# Changing a minibinder against a GSKIP domain-containing protein

The target is a GSKIP domain-containing protein from Polyporaceae.

Target sequence: MSSPAYQQSEPSSFTREELERALIENSYGISSFELMSSSPLKATARVVLLEGEPIIISLTSRGPSEPPVDPDLDSETVFETLEQLLQTVSPQYESAKRNALLAKLEALASDST

Starting binder: SDEALKGLSPEVAEIIRGHLGINEVGRNAEMYAKLSKKDRRDMIDVLKNDIKKLKKLDDSEKVKYFISIFEEEIKELEALL

In silico complex, binder last:
């Protein structure tokens, strides 16, 4: 009789879940995302912006960041929130957020569900 | 409707058009309560940014009226945070 396989929460899964939750909450502001590698201290995702550009977003206890193109010349910018990162790197993010919220409110104002 | 937007520049009209279906005092508080806390905070940011844009683009009494409504909506949202 083989042992059943158990899935247990780990430190890396917590960081991964936090990144996933943040991306889902911001799904109106991105085209798509795919979670990638994670470790106990760092989760990473490939995010396709509304502009069509793929970027890499990492999340640590310091916050979300985009890895520098040249680490010798550029420092890593760490944002306080994923929203701040998206607003900085995606020109379409603010208008997409606005349109999604206004549409949600318009739907609530009607009797339809 | 297009009638409410008559005489406004395309940029001003586009900003206001997004709000036309929901700008009704009193009923907005009920709708705002149905949003998540994050969505309410995001909506405050949207309203503040739209007010800022409108003030830069237009000083007519019609637009000032819409700005006053948006300011009232911000107060309603802040009360729900």
């Amino acid at each position: 009789m083989s042992s059943p396989a158990y899935q247990q929460s780990e430190p890396s899964s917590f960081t991964r879940e936090e990144l996933e939750r943040a991306l889902i909450e911001n799904s109106y502001g991105i085209s798509s995302f795919e979670l990638m590698s994670s470790s106990p201290l760092k989760a990473t995702a490939r995010v396709v912006l509304l502009e069509g550009e793929p970027i890499i977003i990492s999340l640590t206890s310091r916050g979300p960041s985009e890895p520098p193109v040249d680490p010798d010349l550029d420092s890593e910018t760490v944002f306080e929130t994923l929203e701040q990162l998206l607003q900085t790197v995606s020109p379409q993010y603010e208008s997409a957020k606005r349109n999604a919220l206004l549409a949600k409110l318009e739907a609530l104002a009607s009797d339809s569900t | 409707s297009d009638e409410a937007l008559k005489g406004l520049s395309p940029e001003v009209a586009e900003i206001i058009r997004g709000h036309l279906g929901i700008n009704e005092v009193g009923r907005n508080a009920e709708m705002y309560a149905k949003l998540s806390k994050k969505d309410r905070r995001d909506m405050i940011d949207v309203l503040k940014n739209d007010i800022k844009k409108l003030k830069k683009l237009d000083d007519s009494e019609k637009v000032k009226y819409f700005i006053s409504i948006f300011e009232e909506e911000i107060k309603e949202l802040e009360a729900l945070l």

All structures and binding outcomes here are computational predictions, not laboratory measurements.

## Arg27→Asn, Tyr32→Lys, Leu35→Asp

How do these changes to the binder affect affinity? They lower predicted affinity sharply, leaving no reliable model of the complex. Tyr32 in helix 2 and Leu35 in the following loop originally cover the target's Leu105, and charged replacements probably suit that greasy surface poorly. The starting binder remains the parent, the best design so far, on which the next is built.

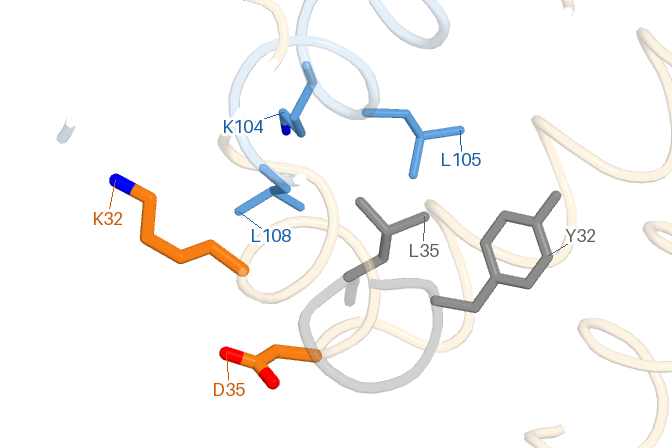
Leu35→Asp and Tyr32→Lys, overlaid on the parent's pose near target Lys104, Leu105 and Leu108, with old side chains gray, new ones orange and target residues blue. Only one of the repeated predictions is pictured each time, with dashes for its possible hydrogen bonds; the discussion ignores those that don't recur across predictions.

## Tyr32→Arg, Asp42→Ser, Val46→Ile

Would this design bind less well than the parent? Yes, it is predicted to, and its pose shifts. Arg32 loses hold of target Leu105, while Ser42 in helix 3 gives up a hydrogen bond to target Tyr28. Ile46 adds contact with target Lys97, apparently too little to compensate.

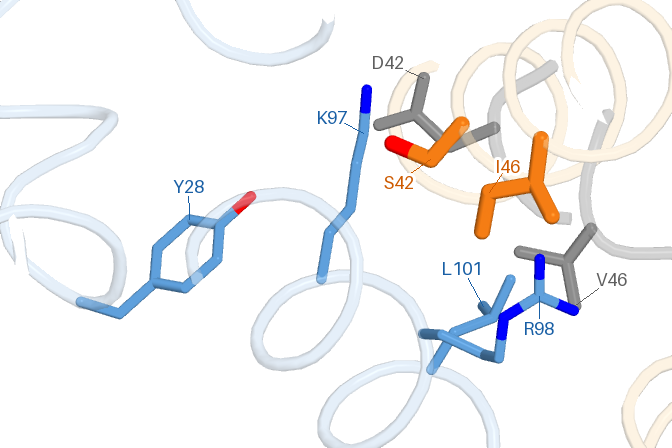
Val46→Ile and Asp42→Ser near target Tyr28, Lys97, Arg98 and Leu101.

## Ile15→Val, Asp39→Gly, Asp50→Lys

After these changes, how well does the binder bind? Far less well, by prediction, with no dependable pose. The parent's Asp39 and Asp50, both in helix 3, form salt bridges with target Lys104 and Arg98. Both acids disappear, and Lys50 may repel the arginine.

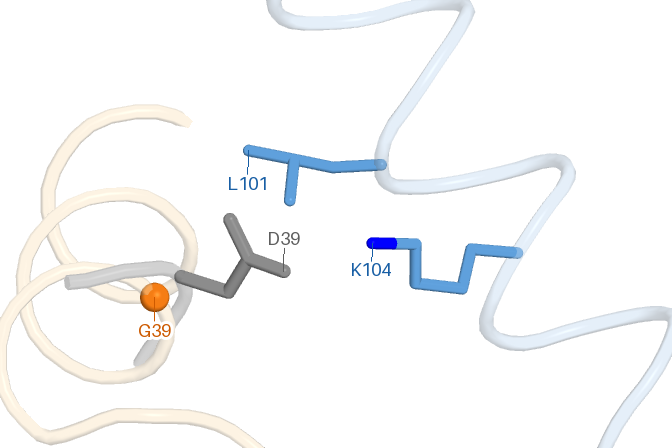
Asp39→Gly, overlaid on the parent's pose near target Leu101 and Lys104.

## Ile15→Val, Gly18→Met, Asp42→Asn

What do these changes do to affinity? Computed affinity falls steeply. Asn42 removes the charge from a side chain lying against target Lys97, which may matter, but the binder's placement is too uncertain to show a cause.

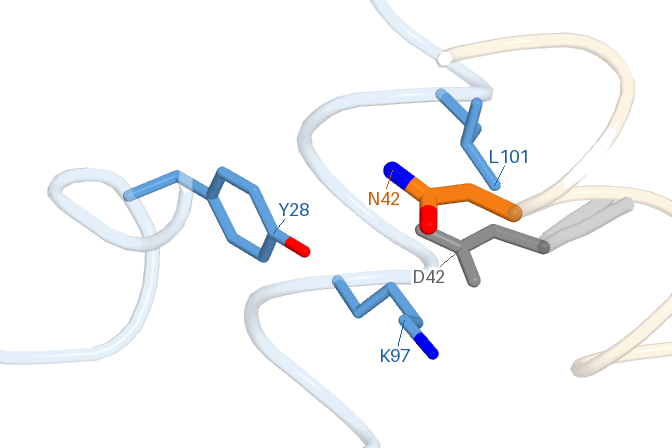
Asp42→Asn near target Tyr28, Lys97 and Leu101.

## Met31→Leu, Met43→His, Asp50→Phe

Would these changes weaken binding? Yes, predicted binding is much weaker, and no convincing pose emerges. His43 puts a polar ring where methionine in helix 3 meets target Leu102 and Leu105, and Phe50 cannot form a salt bridge with target Arg98. Either could contribute.

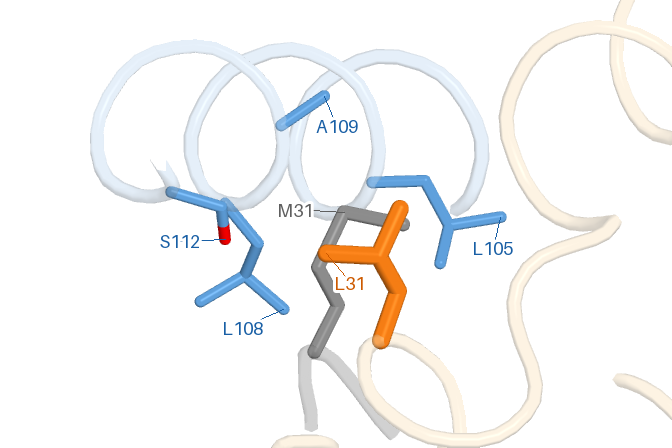
Met31→Leu near target Leu105, Leu108, Ala109 and Ser112.

## Tyr32→Met, Asp42→Leu, Asp50→Asn

How well does this design bind? It is expected to bind far less well than the parent, and its position is unresolved. Leu42 cannot hydrogen-bond to target Tyr28, and Asn50 offers target Arg98 no opposite charge, so lost polar anchors are a plausible cause.

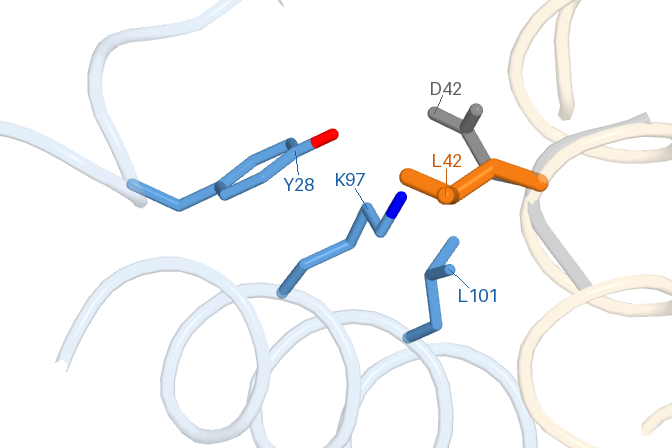
Asp42→Leu, overlaid on the parent's pose near target Tyr28, Lys97 and Leu101.

## Glu14→Asp, Ile22→Phe, Leu35→Val

How does affinity respond to these changes? It is predicted to drop greatly. Phe22 in helix 1 extends beyond target Leu105 to Arg98, Leu101 and Leu102. However, the shorter Val35 only grazes the target, and the binder's Lys34 leaves target Leu108. Looser packing around the loop may outweigh the ring's new contacts.

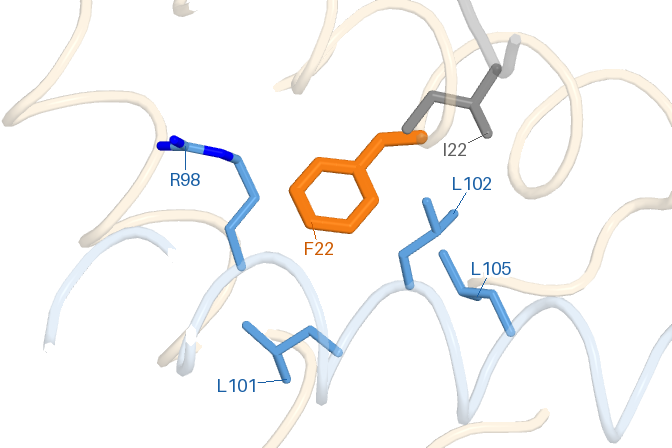
Ile22→Phe near target Arg98, Leu101, Leu102 and Leu105, with the parent overlaid on the new pose.

## Ile15→Met, Asp39→Glu, Val46→Phe

Would this design hold the target less tightly than the parent? Yes, modelled binding is weaker. Glu39 keeps the salt bridge to target Lys104, and Phe46 spreads over target Lys97, Arg98 and Leu101. But position 15 loses its backbone hydrogen bond to target Arg98, and the binder's Asn49 its bond to target Glu94, perhaps because added bulk disturbs the fit.

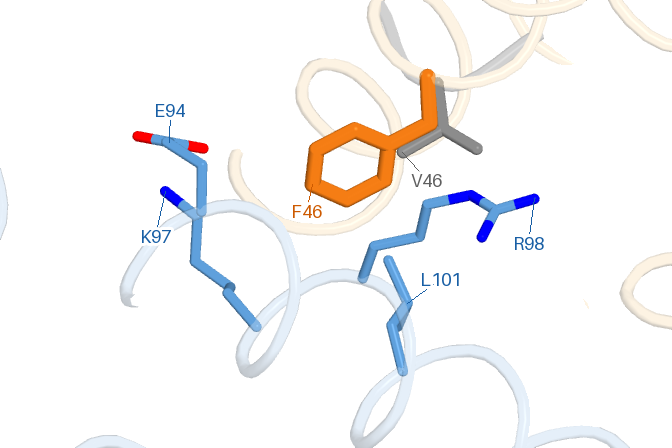
Val46→Phe near target Glu94, Lys97, Arg98 and Leu101, with the parent overlaid on the new pose.

## Glu14→Asp, Met31→Gln, Lys38→Gln

After these changes, how strong is binding? Much weaker, in the prediction. Lys38 in helix 3 bonds to target Tyr28 and pairs with target Glu83, whereas neutral Gln38 makes no lasting contact. Gln31 in helix 2 trades packing against target Leu105, Leu108 and Ala109 for a hydrogen bond to target Ser112, probably a poor exchange.

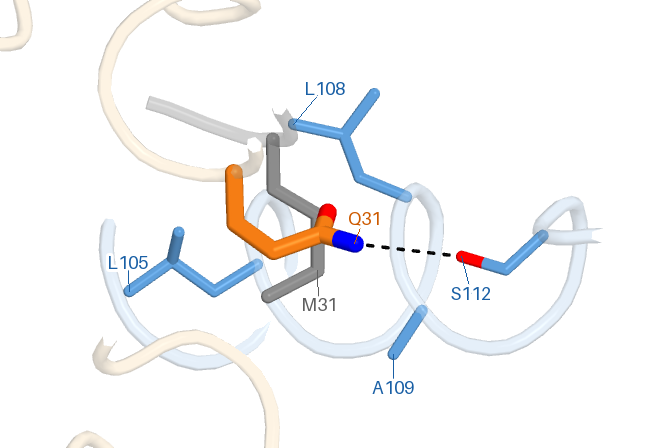
Met31→Gln near target Leu105, Leu108, Ala109 and Ser112.

## Val46→Asp, Asp50→Ser, Lys62→Ala

How do these changes alter affinity? They lower computed affinity, and the binder adopts a different pose. Val46's packing and Asp50's salt bridge with target Arg98 give way to glancing contacts, so an acid one helical turn earlier seems no substitute. Position 62 in helix 4 stays off the interface.

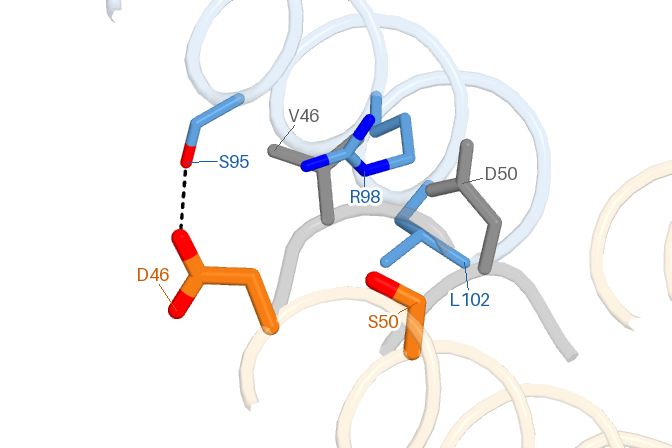
Val46→Asp and Asp50→Ser near target Ser95, Arg98 and Leu102, with the parent overlaid on the new pose.

## Glu14→Ile, Asn49→Gln, Asp50→Ile

Would this design bind less well than the parent? Yes, far less well, according to the prediction. Gln49 in helix 3 finds a hydrogen bond to target Gln87, but Ile50 merely brushes target Arg98. The missing salt bridge is again a likely cost.

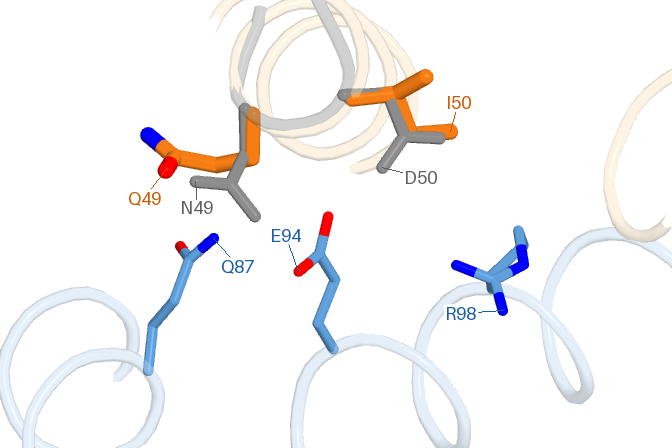
Asn49→Gln and Asp50→Ile near target Gln87, Glu94 and Arg98, with the parent overlaid on the new pose.

## His19→Trp, Asn49→Lys, Asp50→Tyr

With these changes, how well does the binder hold on? Predicted binding is far poorer, with no trustworthy pose. Two larger rings arrive near target Arg98, which also loses its acidic partner, so crowding and lost attraction are both possible.

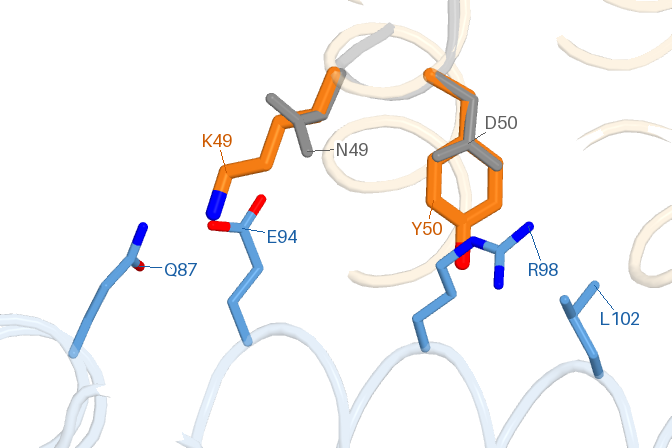
Asp50→Tyr and Asn49→Lys, overlaid on the parent's pose near target Gln87, Glu94, Arg98 and Leu102.

## Met31→Gln, Leu35→His, Asp42→Tyr

What happens to affinity in this design? It is predicted to fall sharply, and the binder cannot be placed reliably. Gln31 and His35 bring polar groups where the parent covers target Leu105, while Tyr42 may fit poorly in aspartate's place beside target Tyr28.

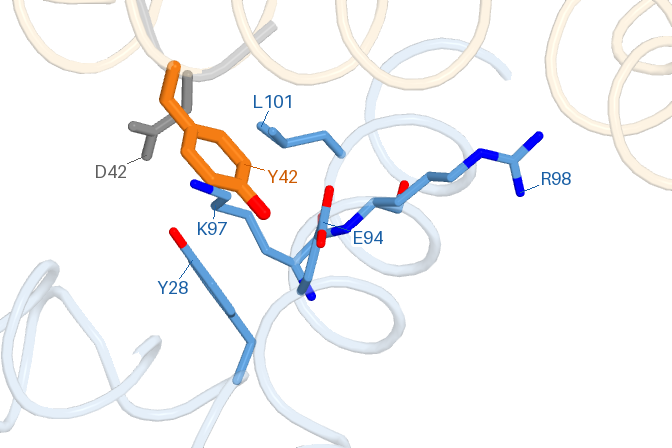
Asp42→Tyr, overlaid on the parent's pose near target Tyr28, Lys97 and Leu101.

## His19→Gly, Asn49→Glu, Glu73→Ser

Would these changes leave binding weaker than the parent's? No, it is predicted to be stronger, and this design becomes the parent. Packing redistributes: the binder's Ile22, Val25 and Leu35 gain target Leu101, Leu105 and Leu108 respectively, while its Tyr32 and Met43 leave Leu105 and its Asp39 leaves Leu101.

Glu49 swaps a hydrogen bond to target Glu94 for packing against that like charge, which hardly explains a gain, and Ser73 in helix 4 makes no stable contact. Tiny Gly19 may let helix 1 settle differently, but no change is tested alone.

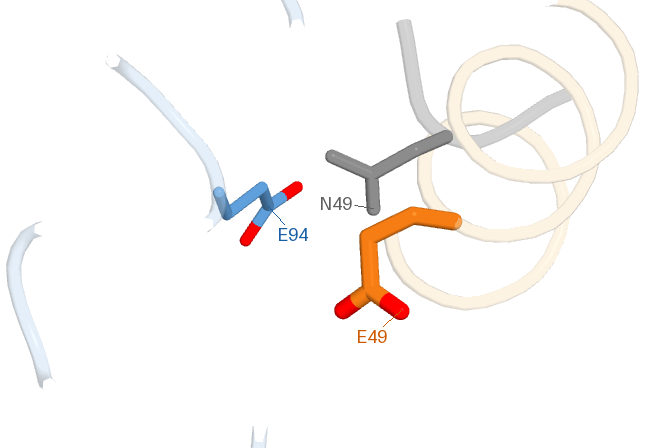
Asn49→Glu near target Glu94.

## Met31→Leu, Leu35→Ile, Asp42→Met

After these changes, how well does the binder bind? It is expected to bind far less well than its new parent. Leu31 loses target Leu105, and Ile35 loses target Leu108, suggesting that shape matters alongside hydrophobicity. Met42 touches target Tyr28 and Lys97 without aspartate's hydrogen bond and salt bridge, and the binder's Lys38 loses its bonds to target Tyr28 and Glu83.

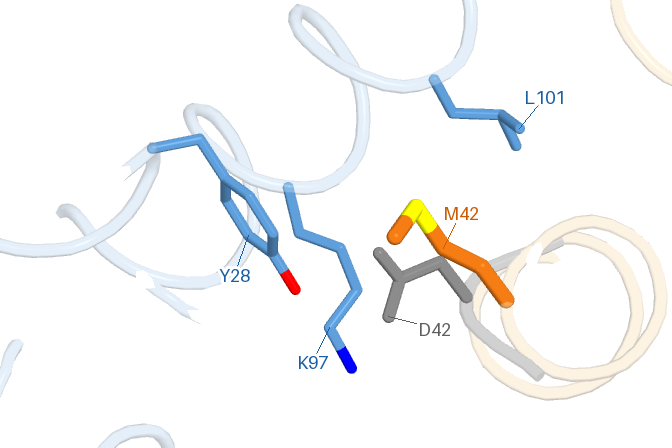
Asp42→Met near target Tyr28, Lys97 and Leu101.

## Gly18→Met, Met43→Leu, Val46→Leu

How do these changes affect affinity? They leave predicted affinity about the same, so the parent stays. Met18 in helix 1 rests against target Arg98, Leu43 keeps target Leu101, and Leu46 adds target Glu94. Losses elsewhere, including the salt bridge from binder Asp45 to target Lys97, may cancel these gains.

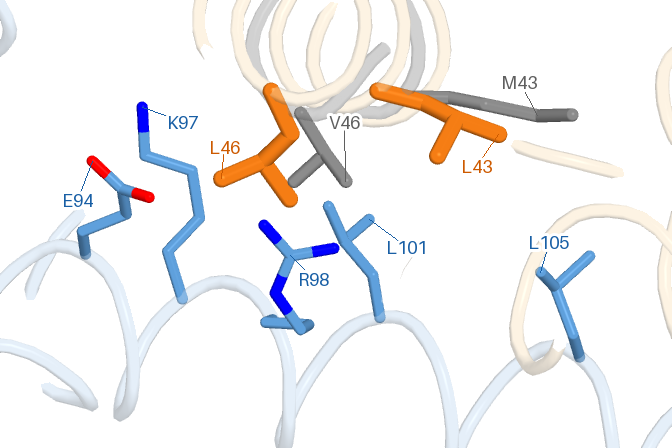
Val46→Leu and Met43→Leu near target Glu94, Lys97, Arg98, Leu101 and Leu105.

## Ile15→Thr, Gly21→Leu, Ala29→Pro

Would this design bind less well than the parent? No, it is predicted to bind better, and all three changes are kept. In helix 1, Leu21 reaches target Leu105 and Glu106, where glycine had no side chain to offer. Thr15 makes a backbone hydrogen bond to target Arg98, which also gains a salt bridge from binder Glu14. Pro29 in helix 2 stays off the interface. A better engaged helix 1 probably helps, though the credit cannot be divided.

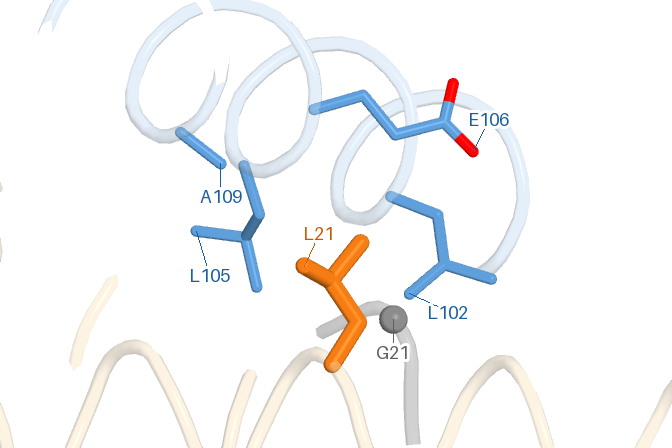
Gly21→Leu near target Leu102, Leu105, Glu106 and Ala109, with the parent overlaid on the new pose.

## Ile15→Thr, His19→Gly, Gly21→Leu, Ala29→Pro, Asn49→Glu, Glu73→Ser

Which design is best overall? The last, which carries these six changes and is predicted to bind far better than the starting binder, through a confidently modelled interface.

Final binder: SDEALKGLSPEVAETIRGGLLINEVGRNPEMYAKLSKKDRRDMIDVLKEDIKKLKKLDDSEKVKYFISIFEESIKELEALL

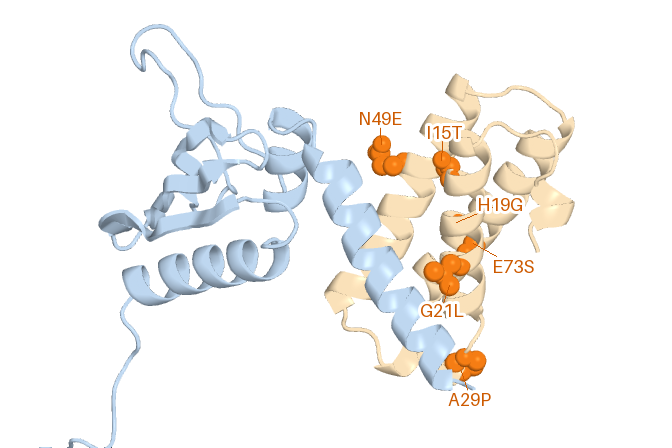
The final complex, with the target pale blue, the binder pale orange and side chains that differ from the start as orange spheres.

What does this target want from a binder? The predictions favor nonpolar side chains over the target's helical strip of Leu101, Leu102, Leu105 and Leu108, supplied by the binder's Leu21, Ile22, Val25, Met31, Leu35, Met43 and Val46. Around that strip they favor complementary charges: binder Glu14 and Asp50 for target Arg98, Asp39 for target Lys104, Asp42 and Asp45 near target Lys97, and Lys38 for target Glu83 and Tyr28.

They disfavor polar replacements over the leucines and loss of those charged partners. Every design that alters binder Met31, Leu35, Asp42 or Asp50 fares worse, as does every design that adds an aromatic ring, although other changes always come with them. The predictions therefore favor keeping these anchors while extending helix 1's contact with the target.